User: Which surface does this minibinder cover on its target, a LuxR family transcriptional regulator from an Armatimonadota bacterium?

Target: MPSQRTTKKNPLSPRETEVLGLVAQGLTSREISDELGIQKCTVDYHLERVFRKLGVRNRVHAVRIALQRGYIPLYTSDAD

Starting binder: QPRRLYAAFPLSPREIRERAREVARRLGRPVDPEKLARAGAFAEVVERNRDDPEKMEAEVREILPEGDPFVEEFREALRRRAQ

A model of the two together, with the target as the first chain:
């Protein structure tokens, strides 16, 4: 069933999870920085940590892995 | 010959995102977060490489596989702005 996820031991911090969730909504780092009220370089720093923690080399792979492991939601509500 | 028109790539980050959402609607599926992330990655590459279309295309290839509908749409938009 799609409602069951393997979310045990999410290695991402709450901020990293939040940033990656916004990446999964298609926002650029600049748009994320505006949304969260932080600097773009801080957003990029969080993404670099995400990449290292997940063993990926870019944000698209990060989203794929995080979805598979249940660290971020499977869908967005904007399409509805 | 296409060149520096890419400093003003024809699609904004918002427009790229909307095209990804439109594809999801055509398929009758919820918005696919991976496809939205690809749209955002396109926007990042465009912003980073406005003055270098060859580098821009190389970085797009690193993010998206060839034959991806968004890559094809991106290349078409780039060609139209260059003409």
């Amino acid at each position: 069933m799609p409602s069951q996820r393997t979310t045990k031991k999410n290695p991402l911090s709450p901020r990293e999870t939040e940033v990656l969730g916004l990446v999964a909504q298609g926002l650029t780092s600049r748009e994320i920085s505006d949304e969260l009220g932080i600097q773009k370089c801080t957003v990029d720093y969080h993404l670099e940590r995400v990449f290292r923690k997940l063993g990926v080399r870019n944000r698209v792979h990060a989203v794929r892995i995080a979805l598979q492991r249940g660290y971020i939601p499977l869908y967005t509500s904007d399409a509805d | 010959q296409p060149r520096r028109l890419y400093a003003a790539f024809p699609l904004s980050p918002r427009e790229i995102r909307e095209r990804a959402r439109e594809v999801a609607r055509r398929l009758g599926r919820p918005v696919d977060p991976e496809k939205l992330a690809r749209a955002g990655a396109f926007a990042e590459v465009v912003e980073r490489n406005r003055d270098d279309p060859e580098k821009m295309e190389a970085e797009v290839r690193e993010i998206l596989p060839e034959g991806d509908p968004f890559v094809e749409e991106f290349r078409e938009a780039l060609r139209r702005r260059a003409q």

Expert: It covers a partly hydrophobic patch around target V23, V60, V63 and L67, bordered by R59, R64 and the stretch from Q25 to E31. The binder's third helix supplies most contacts. All structures and binding outcomes here are computed, not measured.

User: Is the binder substitution L36R predicted to weaken binding?

Expert: Yes, it is. Binder L36, in the third helix, rests against target Q25. With arginine, the binder has no reliable placement, so a long, charged side chain may suit this spot poorly.

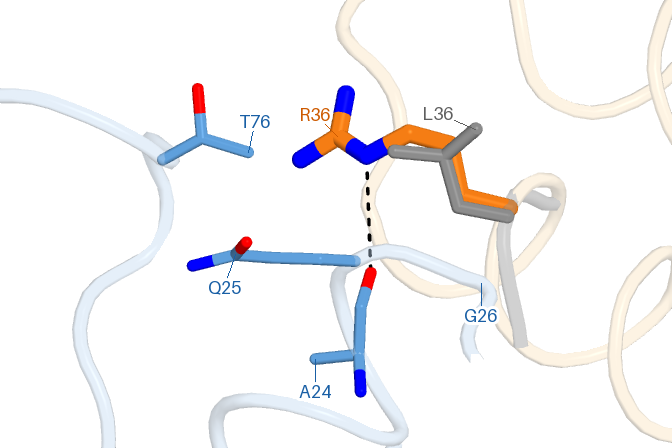
L36R near target A24, Q25 and G26, with the old side chain gray, the new one orange and target residues blue. Throughout, dashed lines are the polar contacts of just the one model drawn; the description keeps to bonds found in a majority of the models.

User: Is P13E harmful or helpful?

Expert: Very harmful, the prediction suggests. Binder P13, in the second helix, just grazes target T28 and E31, and the mutant's position is uncertain. Glutamate might repel E31, or proline's rigidity may matter.

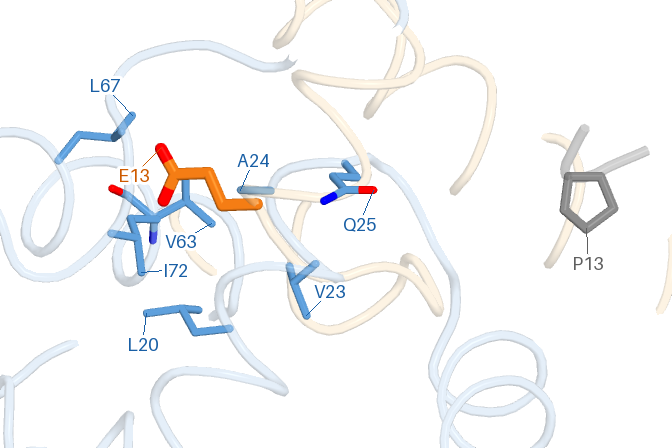
P13E overlaid on the earlier pose, with target L20, V23, A24 and Q25.

User: Up, down, or flat: predicted binding after E44R?

Expert: Far down. Binder E44, in the third helix, touches target T28, hydrogen-bonds to the S29 backbone and forms a salt bridge with R59. The mutant finds no convincing fit, plausibly because arginine turns that attraction into repulsion.

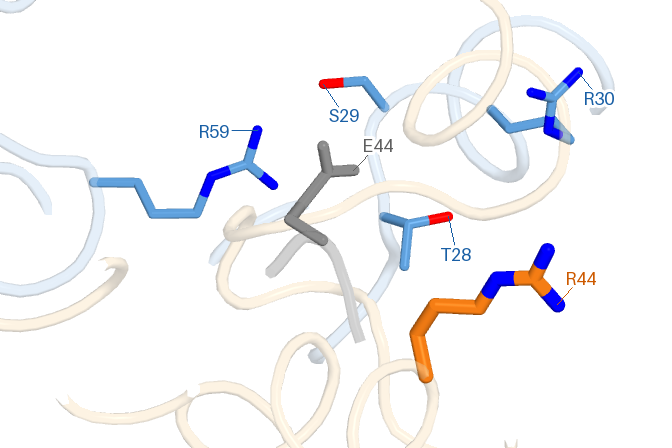
E44R overlaid on the earlier pose, with target T28, S29, R30 and R59.

User: Is L36F+E47K a poorer binder than the baseline, the best design so far?

Expert: Yes, a much poorer one in the model, with no dependable pose. Binder L36 meets target Q25, while E47, further along the helix, brushes target T28 and R30. Phenylalanine may fit badly, or lysine may repel R30; their effects cannot be separated.

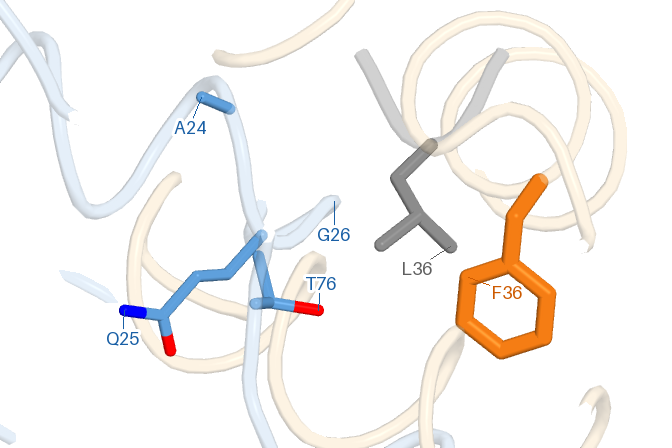
L36F overlaid on the earlier pose, with target A24, Q25 and G26.

User: Should we expect A41D to weaken binding?

Expert: Yes. Binder A41, in the third helix, lies against target R59. Aspartate could in principle pair with arginine, yet the mutant's placement is unresolved. There may be little room for a polar group.

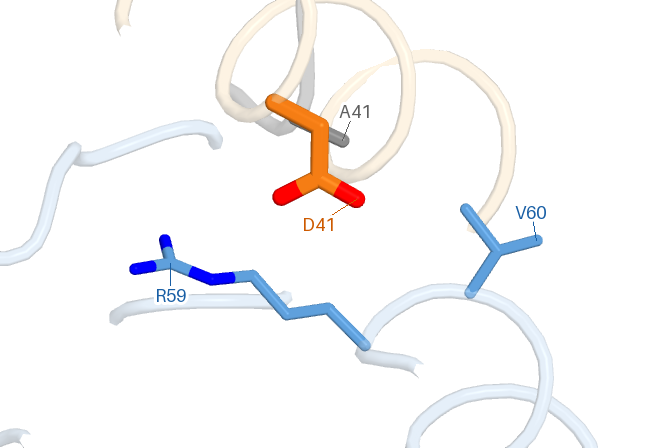
A41D with target R59 and V60.

User: Does R38G+A41S look harmful or helpful?

Expert: Very harmful to predicted binding. Binder R38 contacts target V60, despite the like charge of target R64 nearby, and binder A41 contacts target R59. No clear pose emerges. Glycine could loosen the third helix and serine adds polarity, but neither is isolated.

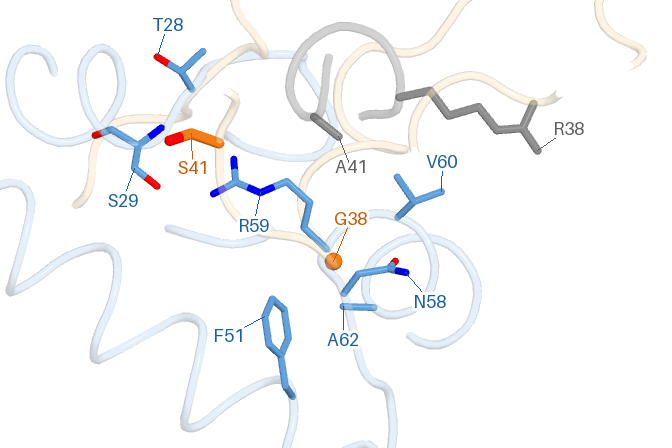
R38G+A41S overlaid on the earlier pose, with target N58, R59 and V60.

User: Does modelled binding go up, down, or stay flat after I63V+L78V?

Expert: Up, and this becomes the baseline. Binder I63, in the fourth helix, skims target V60, while its replacement makes no consistent target contact here. Neither does binder position 78, in the fifth helix, before or after. The contacts do not explain the gain.

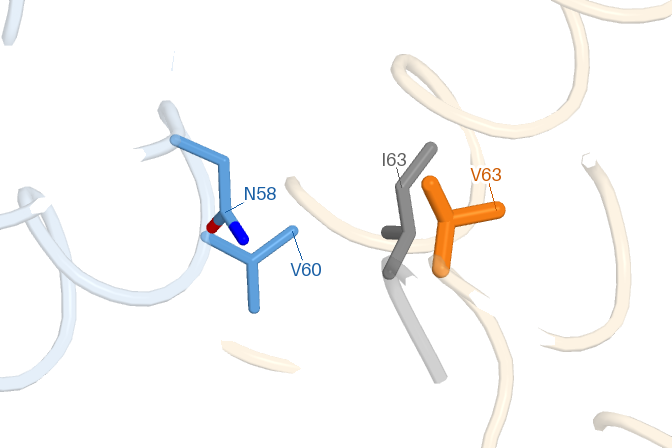
I63V with target N58 and V60.

User: On this background, is the L36R mutant a poorer binder than the baseline?

Expert: Yes, predicted to be far poorer. Replacing the leucine beside target Q25 again leaves the pose in doubt, which supports a preference for a moderately sized nonpolar side chain.

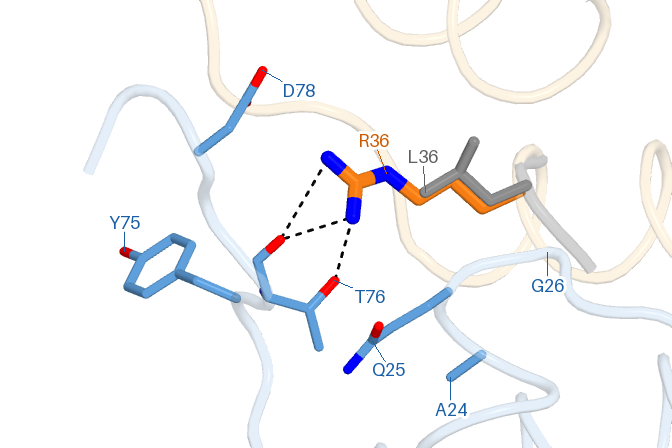
L36R with target A24, Q25, G26 and Y75.

User: Does P33V weaken binding in the model?

Expert: Yes, greatly. Binder P33, early in the third helix, nestles against target L67, L74 and Y75. Valine is also hydrophobic but gives no trustworthy arrangement, suggesting that proline's ring shape or backbone constraint matters.

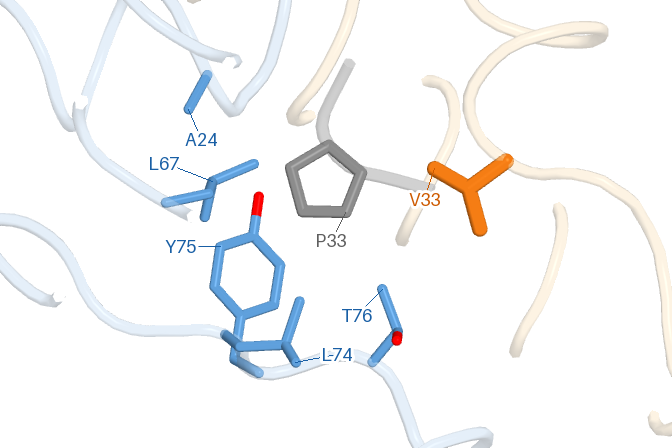
P33V overlaid on the earlier pose, with target L67, L74 and Y75.

User: Is R19L expected to be harmful or helpful?

Expert: Very helpful, apparently, and it joins the baseline. Neither side chain at this second-helix position keeps contact with the target. Elsewhere, binder P33 gains contact with target A24, and binder R17 loses contact with target L27. Leucine might stabilize the binder's fold, but the contacts leave the cause open.

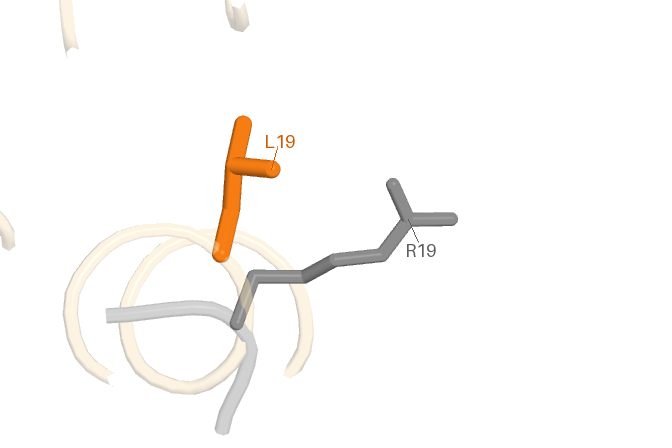
R19L, with no target residue close enough to be drawn.

User: Up, down, or flat: computed binding after A37L+E44S?

Expert: Sharply down. In the third helix, binder A37 touches target V60 and V63, and leucine also reaches target V23. But serine only grazes target T28, giving up glutamate's hydrogen bonds to S29 and salt bridge with R59. Binder P33 also loses target A24 and L67, and binder L36 loses target Q25. Lost polar bonds, crowding by leucine, or both could be responsible.

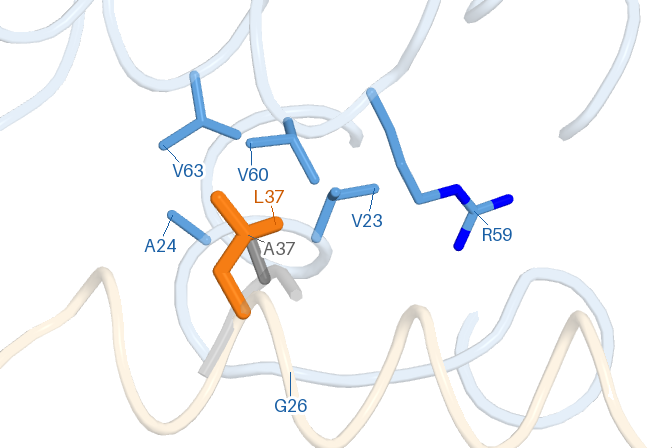
A37L with target V23, V60 and V63.

User: Is P33V+E34L a poorer binder than the baseline?

Expert: Yes, much poorer by prediction, with an uncertain placement. In the baseline, binder P33 meets target A24, L67 and Y75, and neighboring E34 forms a salt bridge with target R64. P33V already fares badly alone, so this says little about leucine at 34.

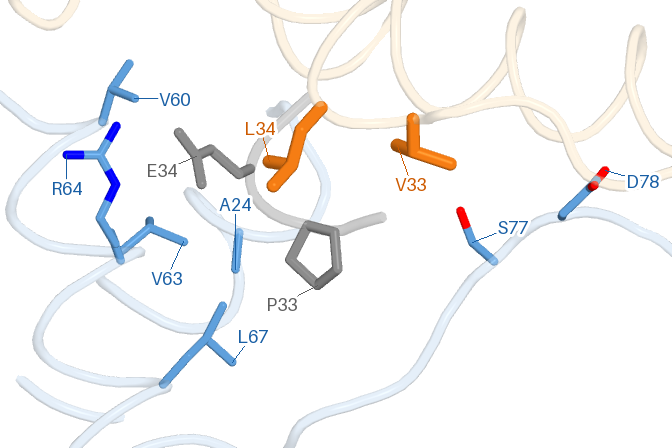
P33V+E34L overlaid on the earlier pose, with target A24, V63, R64 and L67.

User: Is E44L predicted to weaken binding?

Expert: Yes, severely, and no firm pose remains. Leucine can reproduce neither glutamate's hydrogen bonds to target S29 nor its salt bridge with R59. Arginine and serine also lack the carboxylate, which points to that group's importance.

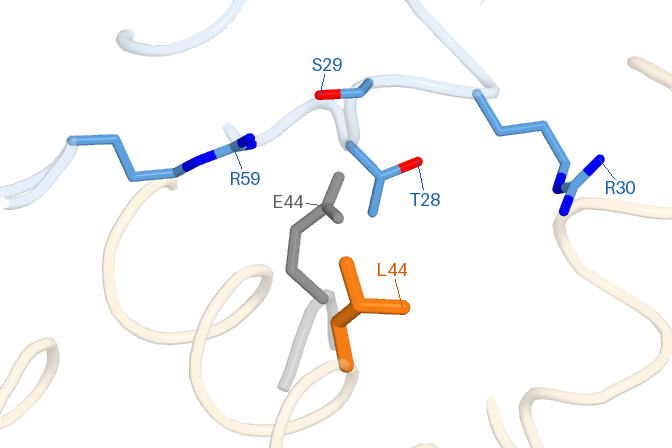
E44L overlaid on the earlier pose, with target T28, S29 and R59.

User: Is R38P+E62W harmful or helpful?

Expert: Very harmful in the model, and the binder docks differently. Binder R38 normally contacts target V60, and binder E62, in the fourth helix, pairs with target R57. Now proline grazes target Y45 and R49, while tryptophan lies against target R15, E18, L36 and I38 and makes a backbone hydrogen bond to H46. Proline may distort the third helix, though the lost salt bridge could also matter.

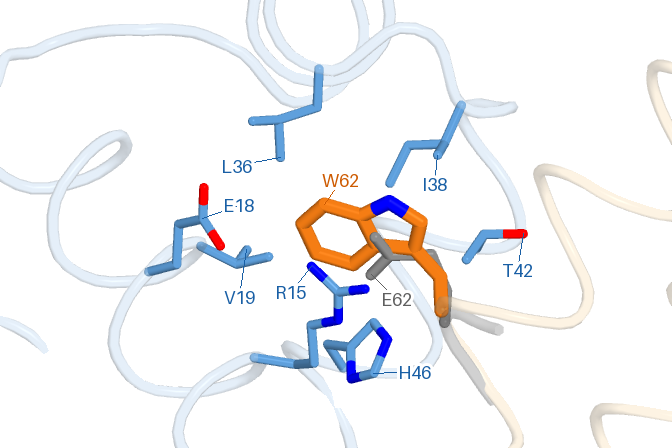
E62W with target R15, E18, L36, I38 and H46, with the old binder laid onto the new pose.

User: Is binding expected to go up, down, or stay flat after G40F+E47Q?

Expert: Far down, with no well-defined pose. In the baseline's third helix, G40 sits lightly against target G26 and T28, and E47 forms a salt bridge with target R30. Phenylalanine may crowd that loop, and glutamine removes the charge; either could contribute.

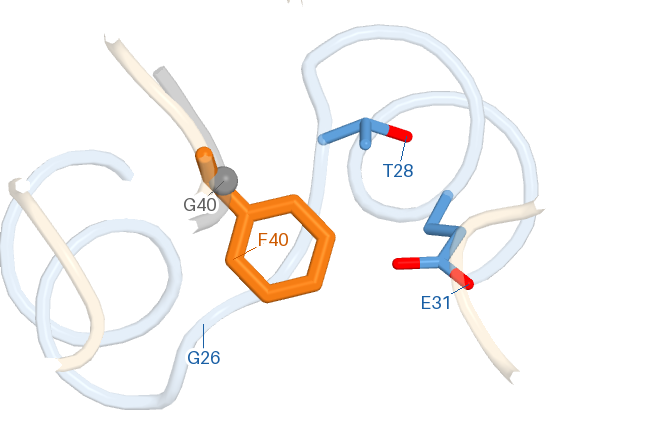
G40F with target G26, T28 and E31.

User: Is the E34M mutant a poorer binder than the baseline?

Expert: No, it is predicted to be better, and it is kept. Binder position 34 trades its salt bridge with target R64 for packing against target V63, R64 and L67, while binder P33 loses target A24. Flexible, nonpolar methionine probably suits this hydrophobic patch better.

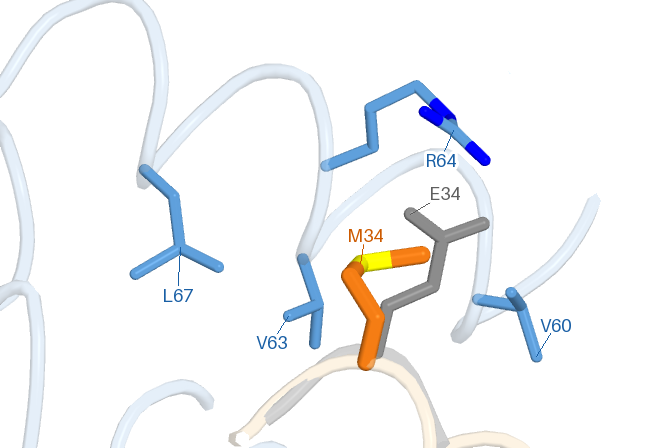
E34M with target V60, V63, R64 and L67.

User: Which design is best overall?

Expert: The one carrying R19L+E34M+I63V+L78V. Its predicted binding is far better than the start's, and its interface is modelled with confidence.

Final binder: QPRRLYAAFPLSPREIRELAREVARRLGRPVDPMKLARAGAFAEVVERNRDDPEKMEAEVREVLPEGDPFVEEFREAVRRRAQ

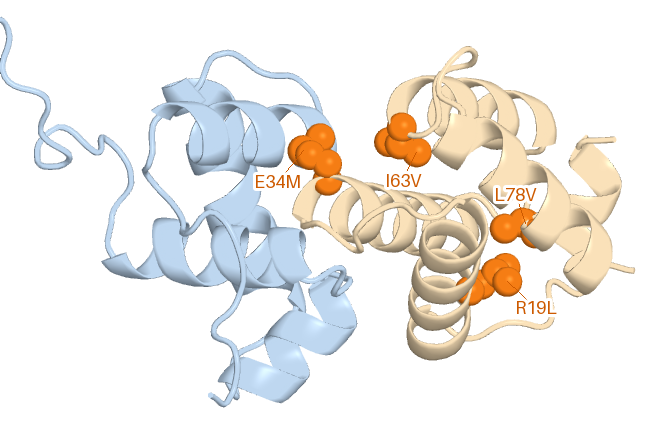
The final complex, with the target pale blue, the binder pale orange and side chains that differ from the start as orange spheres.

User: What does this target want from a binder?

Expert: The predictions favor nonpolar packing bordered by charge pairs. On the binder's third helix, that means P33 against target L67 and Y75, M34 against target V63, R64 and L67, and L36 against target Q25. Small residues appear to suit binder positions 37, 40 and 41, though only 41 is changed alone.

Binder E44 has the strongest support among the polar contacts, engaging target S29 and R59. Binder E47, E62 and R17 pair with target R30, R57 and E31, respectively, though their individual contributions are untested. Binder P13 and R38 add packing against target T28 and V60, respectively. The predictions also favor binder L19, away from the interface, and V63 with V78 as a pair.

They disfavor losing the binder's carboxylate at 44, replacing P13 or P33, and putting arginine at 36 or aspartate at 41. Glycine or proline at 38 also looks risky, although that evidence comes only from double mutants.